Student: The target is a bacterial response regulator receiver domain protein, possibly just one domain of it, and the binder is a 66-residue minibinder.

The target sequence is: MRKVAGLERILLIDDDEMANFIHQRAIKKLELDVQVDVAHDGVVALDILKSNRSPNLIFLDIRMPRMDGWEFLEEYRKLNSNEKERIIILMLTTSLNPDDQERSQKFEEISLYINKPLSPEKLETIIEQFFKNAV

The starting binder is: MSKYVIRLEKVEDEDRDDDEVRYKLTLDDADGDVVGEFTLVFNRNSKNMDIELRLKMKELIRALNQ

Predicted complex (target, then binder):
């Protein structure tokens, strides 16, 4: 199992069960020593963020029932937590869209706006970009 | 490589909105154990339903080969 500095918990925020399966599989193939939680909507995701299971990396889908990805980001912004400094958010979409790309850039909380699903190779690249391996 | 069986079944729900078509996709591993179950929901009147289903299947197959 590979330990990556600053990466202990991943939260998948997506109501698409197949996307969640694909992403869990990708994480497993990298042999990462991490805990993976799944939230099927933004309300459950916010509850997890307020708990002792706060993540370091979030996969945030745009389109979800009850609370979509944009609504989640607005509520996330209101959270007053020191842990937010350690959280990387990837905003995921099935189709890259210039209007959504521009909107995502207005949220400093979003580290990347990117097409889903993430392959193991792509996920490795992202981890290398935002996290450092233990030496 | 790893072998999987993908089963696709149209799901009827008589209390459901008539505008929806639902499919249950079941993924079995080589030992016959269910390793994934997914519900796919489409609009009954969608002109793109067959294309969307095909794309979902391709995504899953690609991921299984990675």
């Amino acid at each position: 199992m590979r330990k990556v500095a600053g990466l202990e918990r991943i939260l998948l925020i997506d109501d698409d069960e197949m996307a969640n399966f694909i992403h869990q599989r990708a994480i497993k193939k990298l042999e990462l020593d991490v805990q993976v939680d799944v939230a099927h909507d933004g309300v459950v995701a916010l509850d997890i963020l307020k708990s002792n299971r706060s993540p370091n990396l979030i996969f945030l889908d745009i389109r979800m029932p009850r609370m979509d990805g944009w609504e989640f980001l607005e509520e996330y912004r209101k959270l007053n937590s020191n842990e937010k400094e350690r959280i990387i958010i990837l905003m995921l979409t099935t189709s890259l869209n210039p209007d959504d790309q521009e909107r995502s850039q207005k949220f400093e909380e979003i580290s990347l706006y990117i097409n889903k699903p993430l392959s193991p190779e792509k996920l490795e690249t992202i981890i290398e970009q935002f996290f450092k391996n233990a030496v | 490589m790893s072998k999987y069986v993908i089963r696709l079944e149209k799901v009827e729900d008589e209390d459901r909105d008539d505008d929806e078509v639902r499919y249950k996709l079941t993924l079995d591993d080589a030992d016959g154990d269910v390793v994934g179950e997914f519900t796919l929901v489409f609009n009954r009147n969608s002109k793109n339903m067959d294309i969307e289903l095909r794309l979902k299947m391709k995504e899953l197959i690609r991921a299984l080969n990675q």

What does the site look like?

Tutor: It is mostly helical. The target's M18, F21 and I22 form a hydrophobic patch, bordered by acidic D16 and E17, basic R25, and P117, S119 and P120. The structures and outcomes here all come from computation, and none is measured in an experiment.

From the binder's strands, L27 rests against target F21, and F38 against E17, M18 and F21. On the binder's helix, K56 forms a salt bridge with D16 and lies along M18, E59 meets P117, L60 covers M18 and F21, and A63 sits against I22. Binder L64 leans on R25 and shares a backbone hydrogen bond with it. In the binder's loops, Y4 hydrogen-bonds to R25, and Q66 touches S119 and P120.

Student: The starting design is our incumbent, the best so far. What happens with E37P and L64R together?

Tutor: That design is expected to hurt binding greatly. Binder E37 only grazes target E17, while L64 lies against R25, and the variant has no reliable pose from which to read new contacts. Proline may disturb the third strand, and arginine may repel R25, but the two effects cannot be separated.

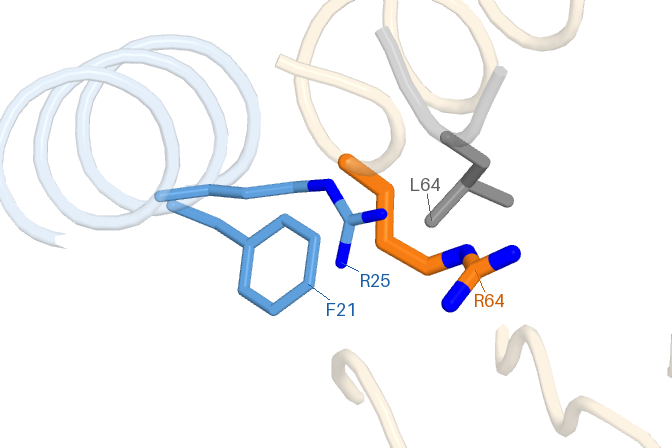
L64R laid onto the earlier pose near target F21 and R25, with the old side chain gray, the new one orange and target residues blue. Each close-up shows one of several predicted models, with close polar atoms joined by dashes; the text follows the consensus of the predictions, so the two can differ.

Student: What about L27N with A63M?

Tutor: These are also expected to hurt badly. In the incumbent, L27 and A63 touch target F21 and I22 respectively, but the variant cannot be placed with confidence. Asparagine brings a polar amide to an oily spot and methionine needs more room than alanine, so either could be responsible.

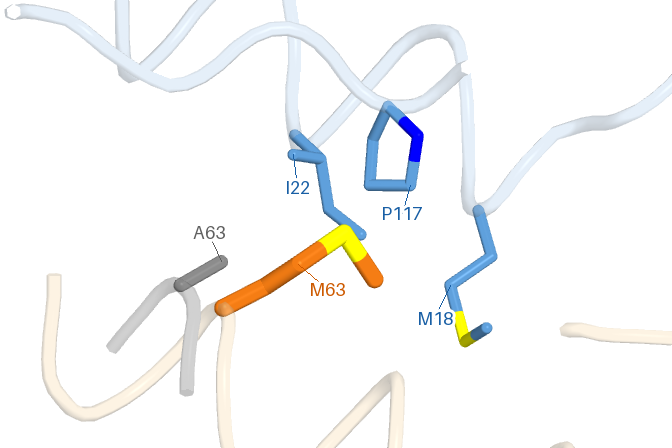
A63M laid onto the earlier pose, with target M18, I22 and P117.

Student: How does L64E fare on its own?

Tutor: It is expected to hurt a great deal. A glutamate beside target R25 looks like a potential salt bridge, yet no trustworthy pose emerges. The likely lesson is that leucine's nonpolar bulk matters here more than charge, which would also fit the design containing L64R.

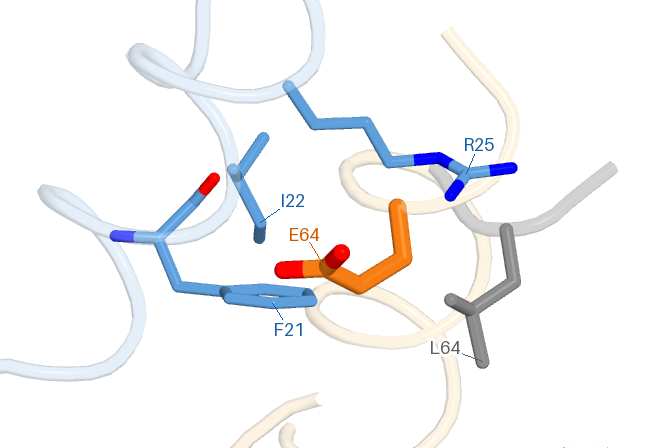
L64E laid onto the earlier pose, with target F21, I22 and R25.

Student: And A63W?

Tutor: This replacement is expected to hurt severely. Alanine's methyl group sits against target I22, and with tryptophan the binder's placement becomes uncertain. So large a ring probably keeps the helix from settling onto the target.

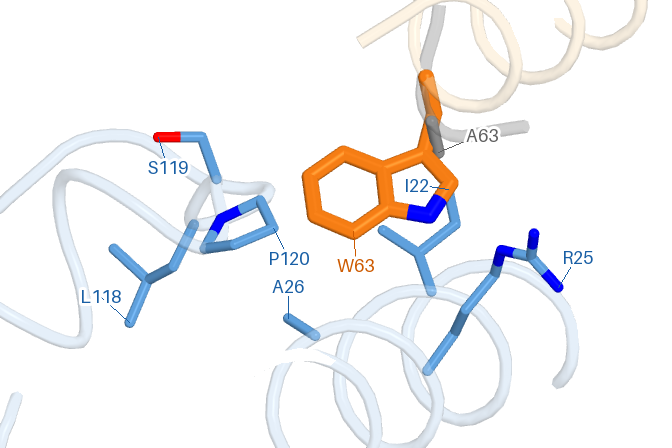
A63W with target residues including I22, R25, A26 and P120.

Student: What does A63G do at the same position?

Tutor: It is expected to hurt too, though less than tryptophan, so the starting design remains the incumbent. Again the pose is unreliable. Glycine removes the methyl group that meets target I22 and tends to loosen helices, and either loss could explain the result.

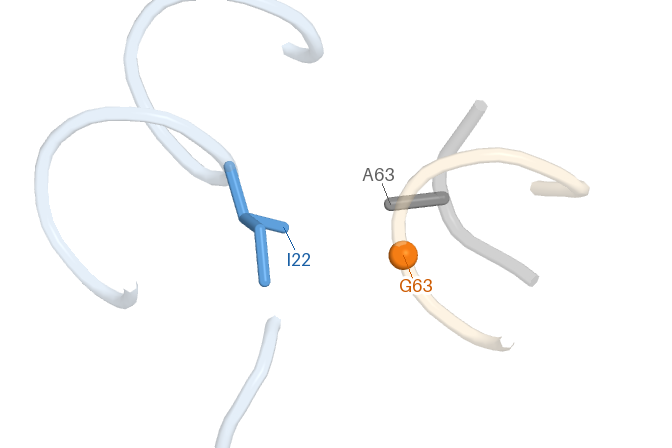
A63G beside target I22.

Student: What comes of L40Y and N43P?

Tutor: Together they are expected to help, and this design becomes the incumbent. Both lie in the binder's third strand, and neither original residue has a steady target contact. Y40 now brushes target D16 and M18, while P43 still has no lasting contact. Elsewhere, binder E59 gains contact with I22, and L64 stops leaning on R25. Tyrosine's longer reach is a plausible cause, but neither replacement is tested alone.

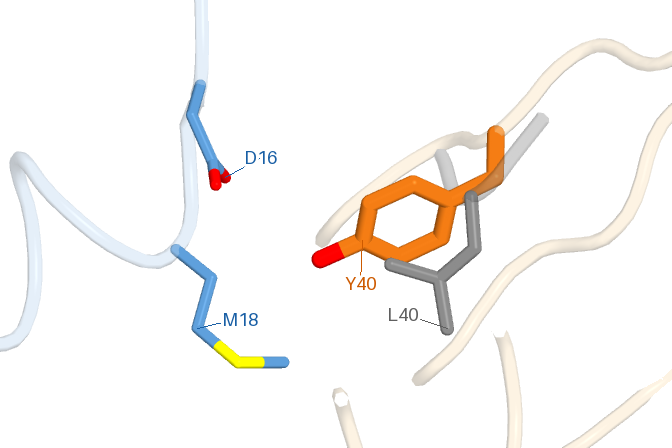
L40Y with target D16 and M18.

Student: With those carried forward, what does K56F do?

Tutor: It is expected to hurt substantially. Binder K56 pairs its charge with target D16 and lays its carbon chain along M18, whereas the variant has no dependable pose. Phenylalanine cannot form the salt bridge, and its rigid ring may fit poorly where a flexible chain lies.

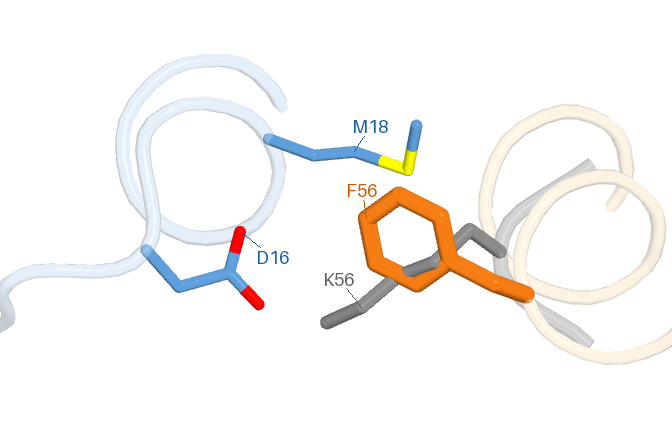
K56F laid onto the earlier pose, with target D16 and M18.

Student: What about F38I?

Tutor: That design is expected to hurt heavily. Binder F38 spans target E17, M18 and F21, and with isoleucine no convincing complex appears. Being hydrophobic seems insufficient here, since a shorter, branched side chain presumably cannot cover the same surface as a flat ring.

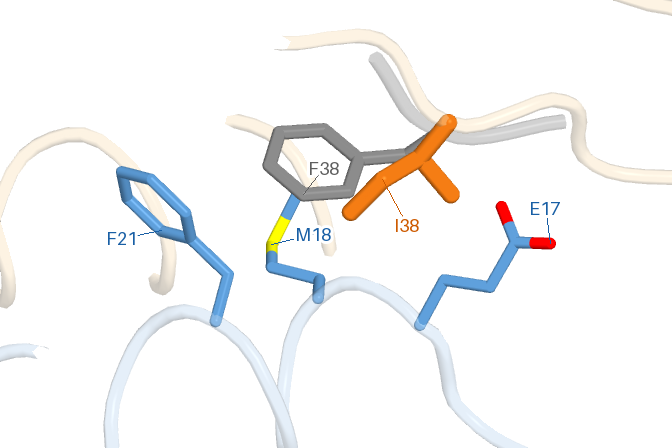
F38I laid onto the earlier pose, with target E17, M18 and F21.

Student: And L25I?

Tutor: This one is expected to help, and it joins the incumbent. On the binder's second strand, leucine and isoleucine both touch target M18. The differences lie elsewhere: binder Y40 now hydrogen-bonds to D16 and settles against M18, while E59 loses its close contact with I22. Moving the side chain's branch point may let Y40 seat itself better.

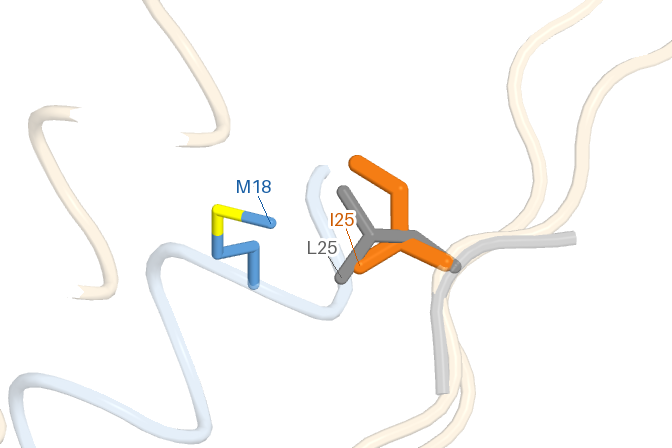
L25I beside target M18.

Student: How do F38K and K56L behave together?

Tutor: They are expected to hurt, so neither is kept. The pose shifts, and K38 trades the ring's contacts with target E17, M18 and F21 for a salt bridge to target D15 and contact with D16. L56 lacks the old salt bridge to D16 and only skims M18 and I22.

Binder L27 gains contact with M18, Y40 with D16, and E37 gains a backbone hydrogen bond with E17. However, L64 loses its hydrogen bond with R25, and Q66 leaves S119 and P120. The gains around the acidic edge apparently do not repay the losses across the rest of the site.

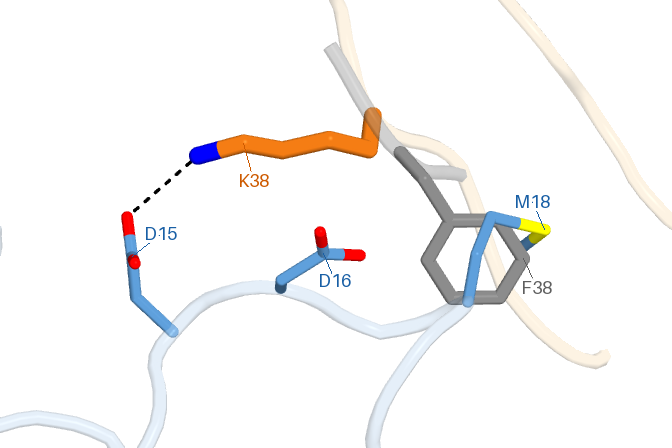
F38K with target D15, D16 and M18, the old binder laid onto the new pose.

Student: What does A63M do without an accompanying replacement?

Tutor: On its own it is expected to hurt. Where alanine touches only target I22, methionine reaches F21, I22 and R25, but binder Y4 and L64 both lose their hydrogen bonds with R25. The longer side chain seems to crowd that arginine, so touching more of the target need not improve the fit.

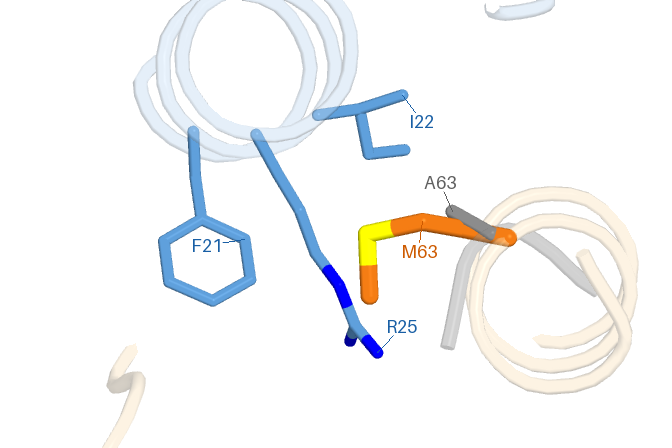
A63M with target F21, I22 and R25.

Student: What about F38Y with A63G?

Tutor: The pair is expected to hurt sharply. The incumbent's F38 covers target E17, M18 and F21 and its A63 meets I22, but the variant's pose is too uncertain to compare. A63G is already unfavorable alone in the starting design, so this does not show whether position 38 tolerates an added hydroxyl.

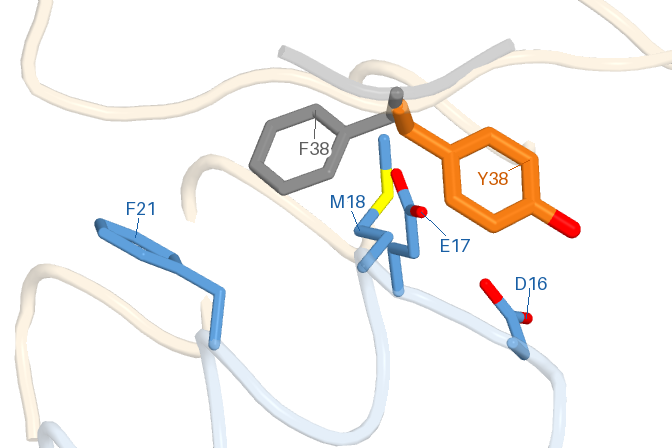
F38Y laid onto the earlier pose, with target D16, E17, M18 and F21.

Student: How does E59T fare?

Tutor: It is expected to help and is carried forward. In the incumbent, E59 on the binder's helix only grazes target I22 and P117. Threonine rests against P117, although binder Q66 loses contact with P120. A short, uncharged side chain with a methyl group plausibly suits proline's nonpolar ring better than a carboxylate does.

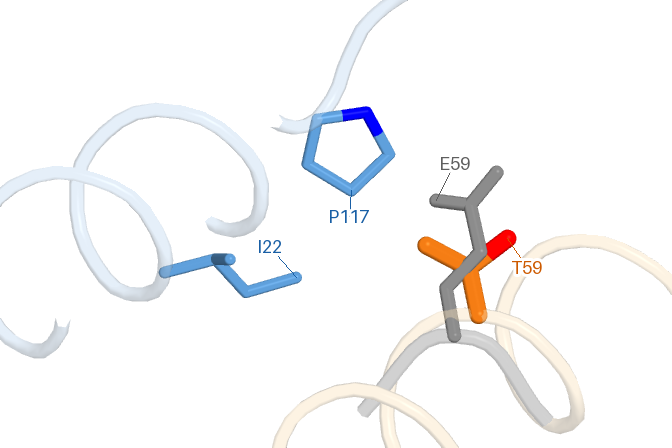
E59T with target I22 and P117.

Student: And F38K combined with L60M?

Tutor: That combination is expected to hurt greatly. Binder F38 and L60 both cover target M18 and F21, and replacing them leaves no credible pose. Putting a charge on this patch is a reasonable suspect, but methionine's share of the loss is unknown.

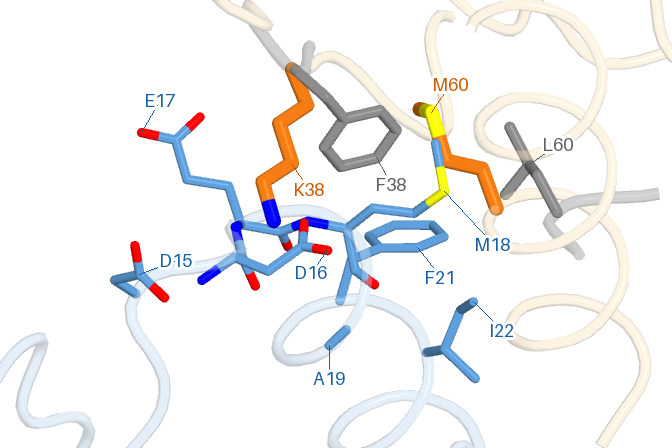
F38K and L60M laid onto the earlier pose, with target residues including D16, E17, M18, F21 and I22.

Student: What happens with Y4F?

Tutor: It is expected to make little difference, and the incumbent keeps Y4. Without the hydroxyl, this loop residue loses its hydrogen bond to target R25 and merely brushes it. That bond therefore seems to contribute little, perhaps because water can substitute for it.

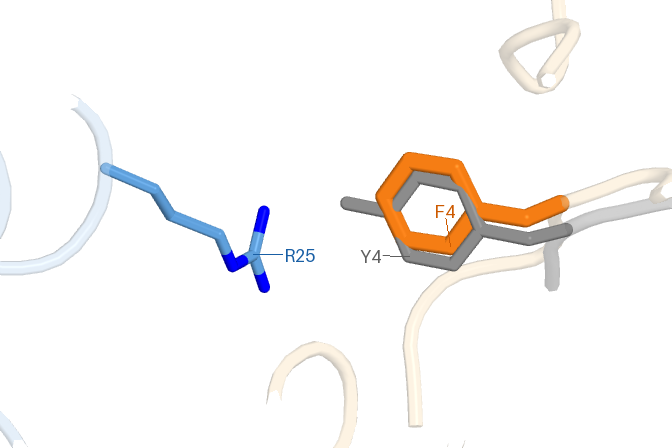
Y4F beside target R25.

Student: What about E20R?

Tutor: The expected effect is neutral, so the incumbent stands. Neither side chain at this position on the binder's second strand has a steady target contact, which probably explains why reversing the charge is tolerated.

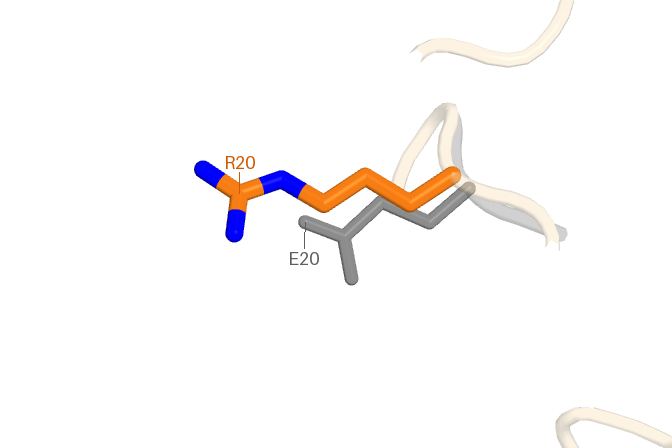
E20R, with no target residue near enough to be drawn.

Student: And the binder replacements D15S and K47R?

Tutor: They are expected to leave binding about the same and are not kept. Both sit in binder loops, with no lasting contact with the target before or after.

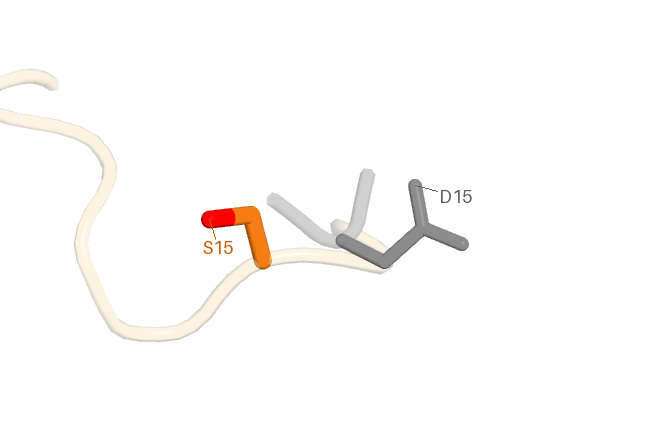
Binder D15S, with no target residue close enough to show.

Student: What do M1S and L27A do?

Tutor: They are expected to help, and this design becomes the incumbent. Position 1 has no steady target contact either way. Shortening binder L27 gives up its contact with target F21, but L64 now lies against both F21 and R25. Alanine may make room for the helix to settle there, though the design does not separate its effect from that of M1S.

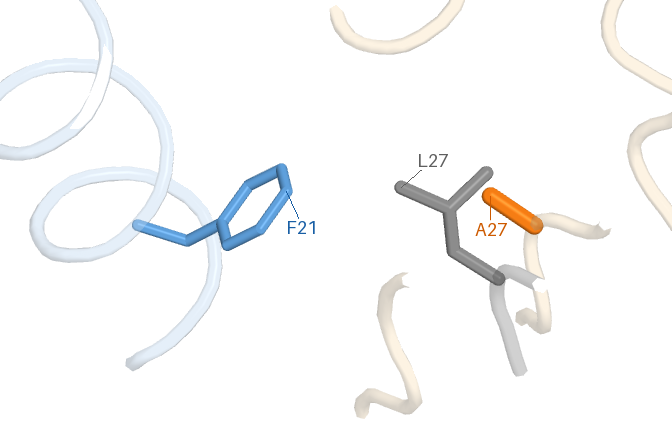
L27A beside target F21.

Student: Which design is best overall?

Tutor: That incumbent, which carries M1S, L25I, L27A, L40Y, N43P and E59T. It is predicted to bind far better than the start, and its interface is modelled with confidence.

Its sequence is: SSKYVIRLEKVEDEDRDDDEVRYKITADDADGDVVGEFTYVFPRNSKNMDIELRLKMKTLIRALNQ

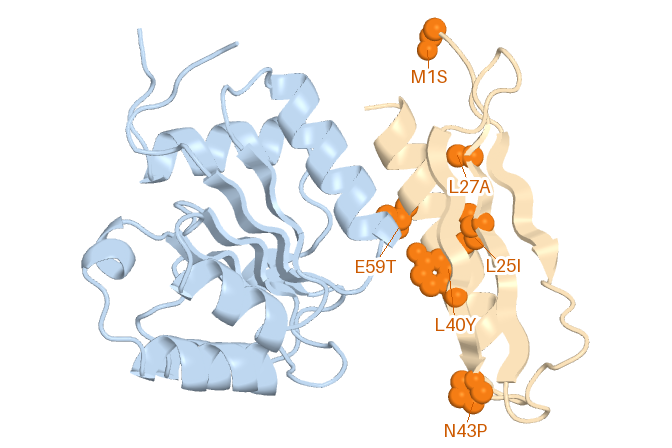
The whole final complex, with the target pale blue, the binder pale orange and side chains that differ from the start as orange spheres.

Student: So what does this target want from a binder?

Tutor: The predictions favor close nonpolar cover of target M18, F21 and I22. The binder supplies it with an aromatic ring at F38, aliphatic side chains at I25, L60 and L64, and a small methyl group at A63. The case for L60 rests mainly on its contacts, since it is never replaced alone.

Around that patch, they favor side chains that combine a polar tip with a nonpolar body, as binder K56 and Y40 both engage target D16 while lying against M18. Compact T59 suits target P117. At the end of the binder, L64 has a backbone hydrogen bond with R25, and in the final model Q66 has one with K29 while touching S119 and P120. A small residue at binder position 27 is compatible with this arrangement, and the hydroxyl of Y4 appears dispensable.

The predictions argue against bulk or glycine at binder position 63, a charge at 64, giving up the ring at 38, and trading the lysine at 56 for a hydrophobic side chain.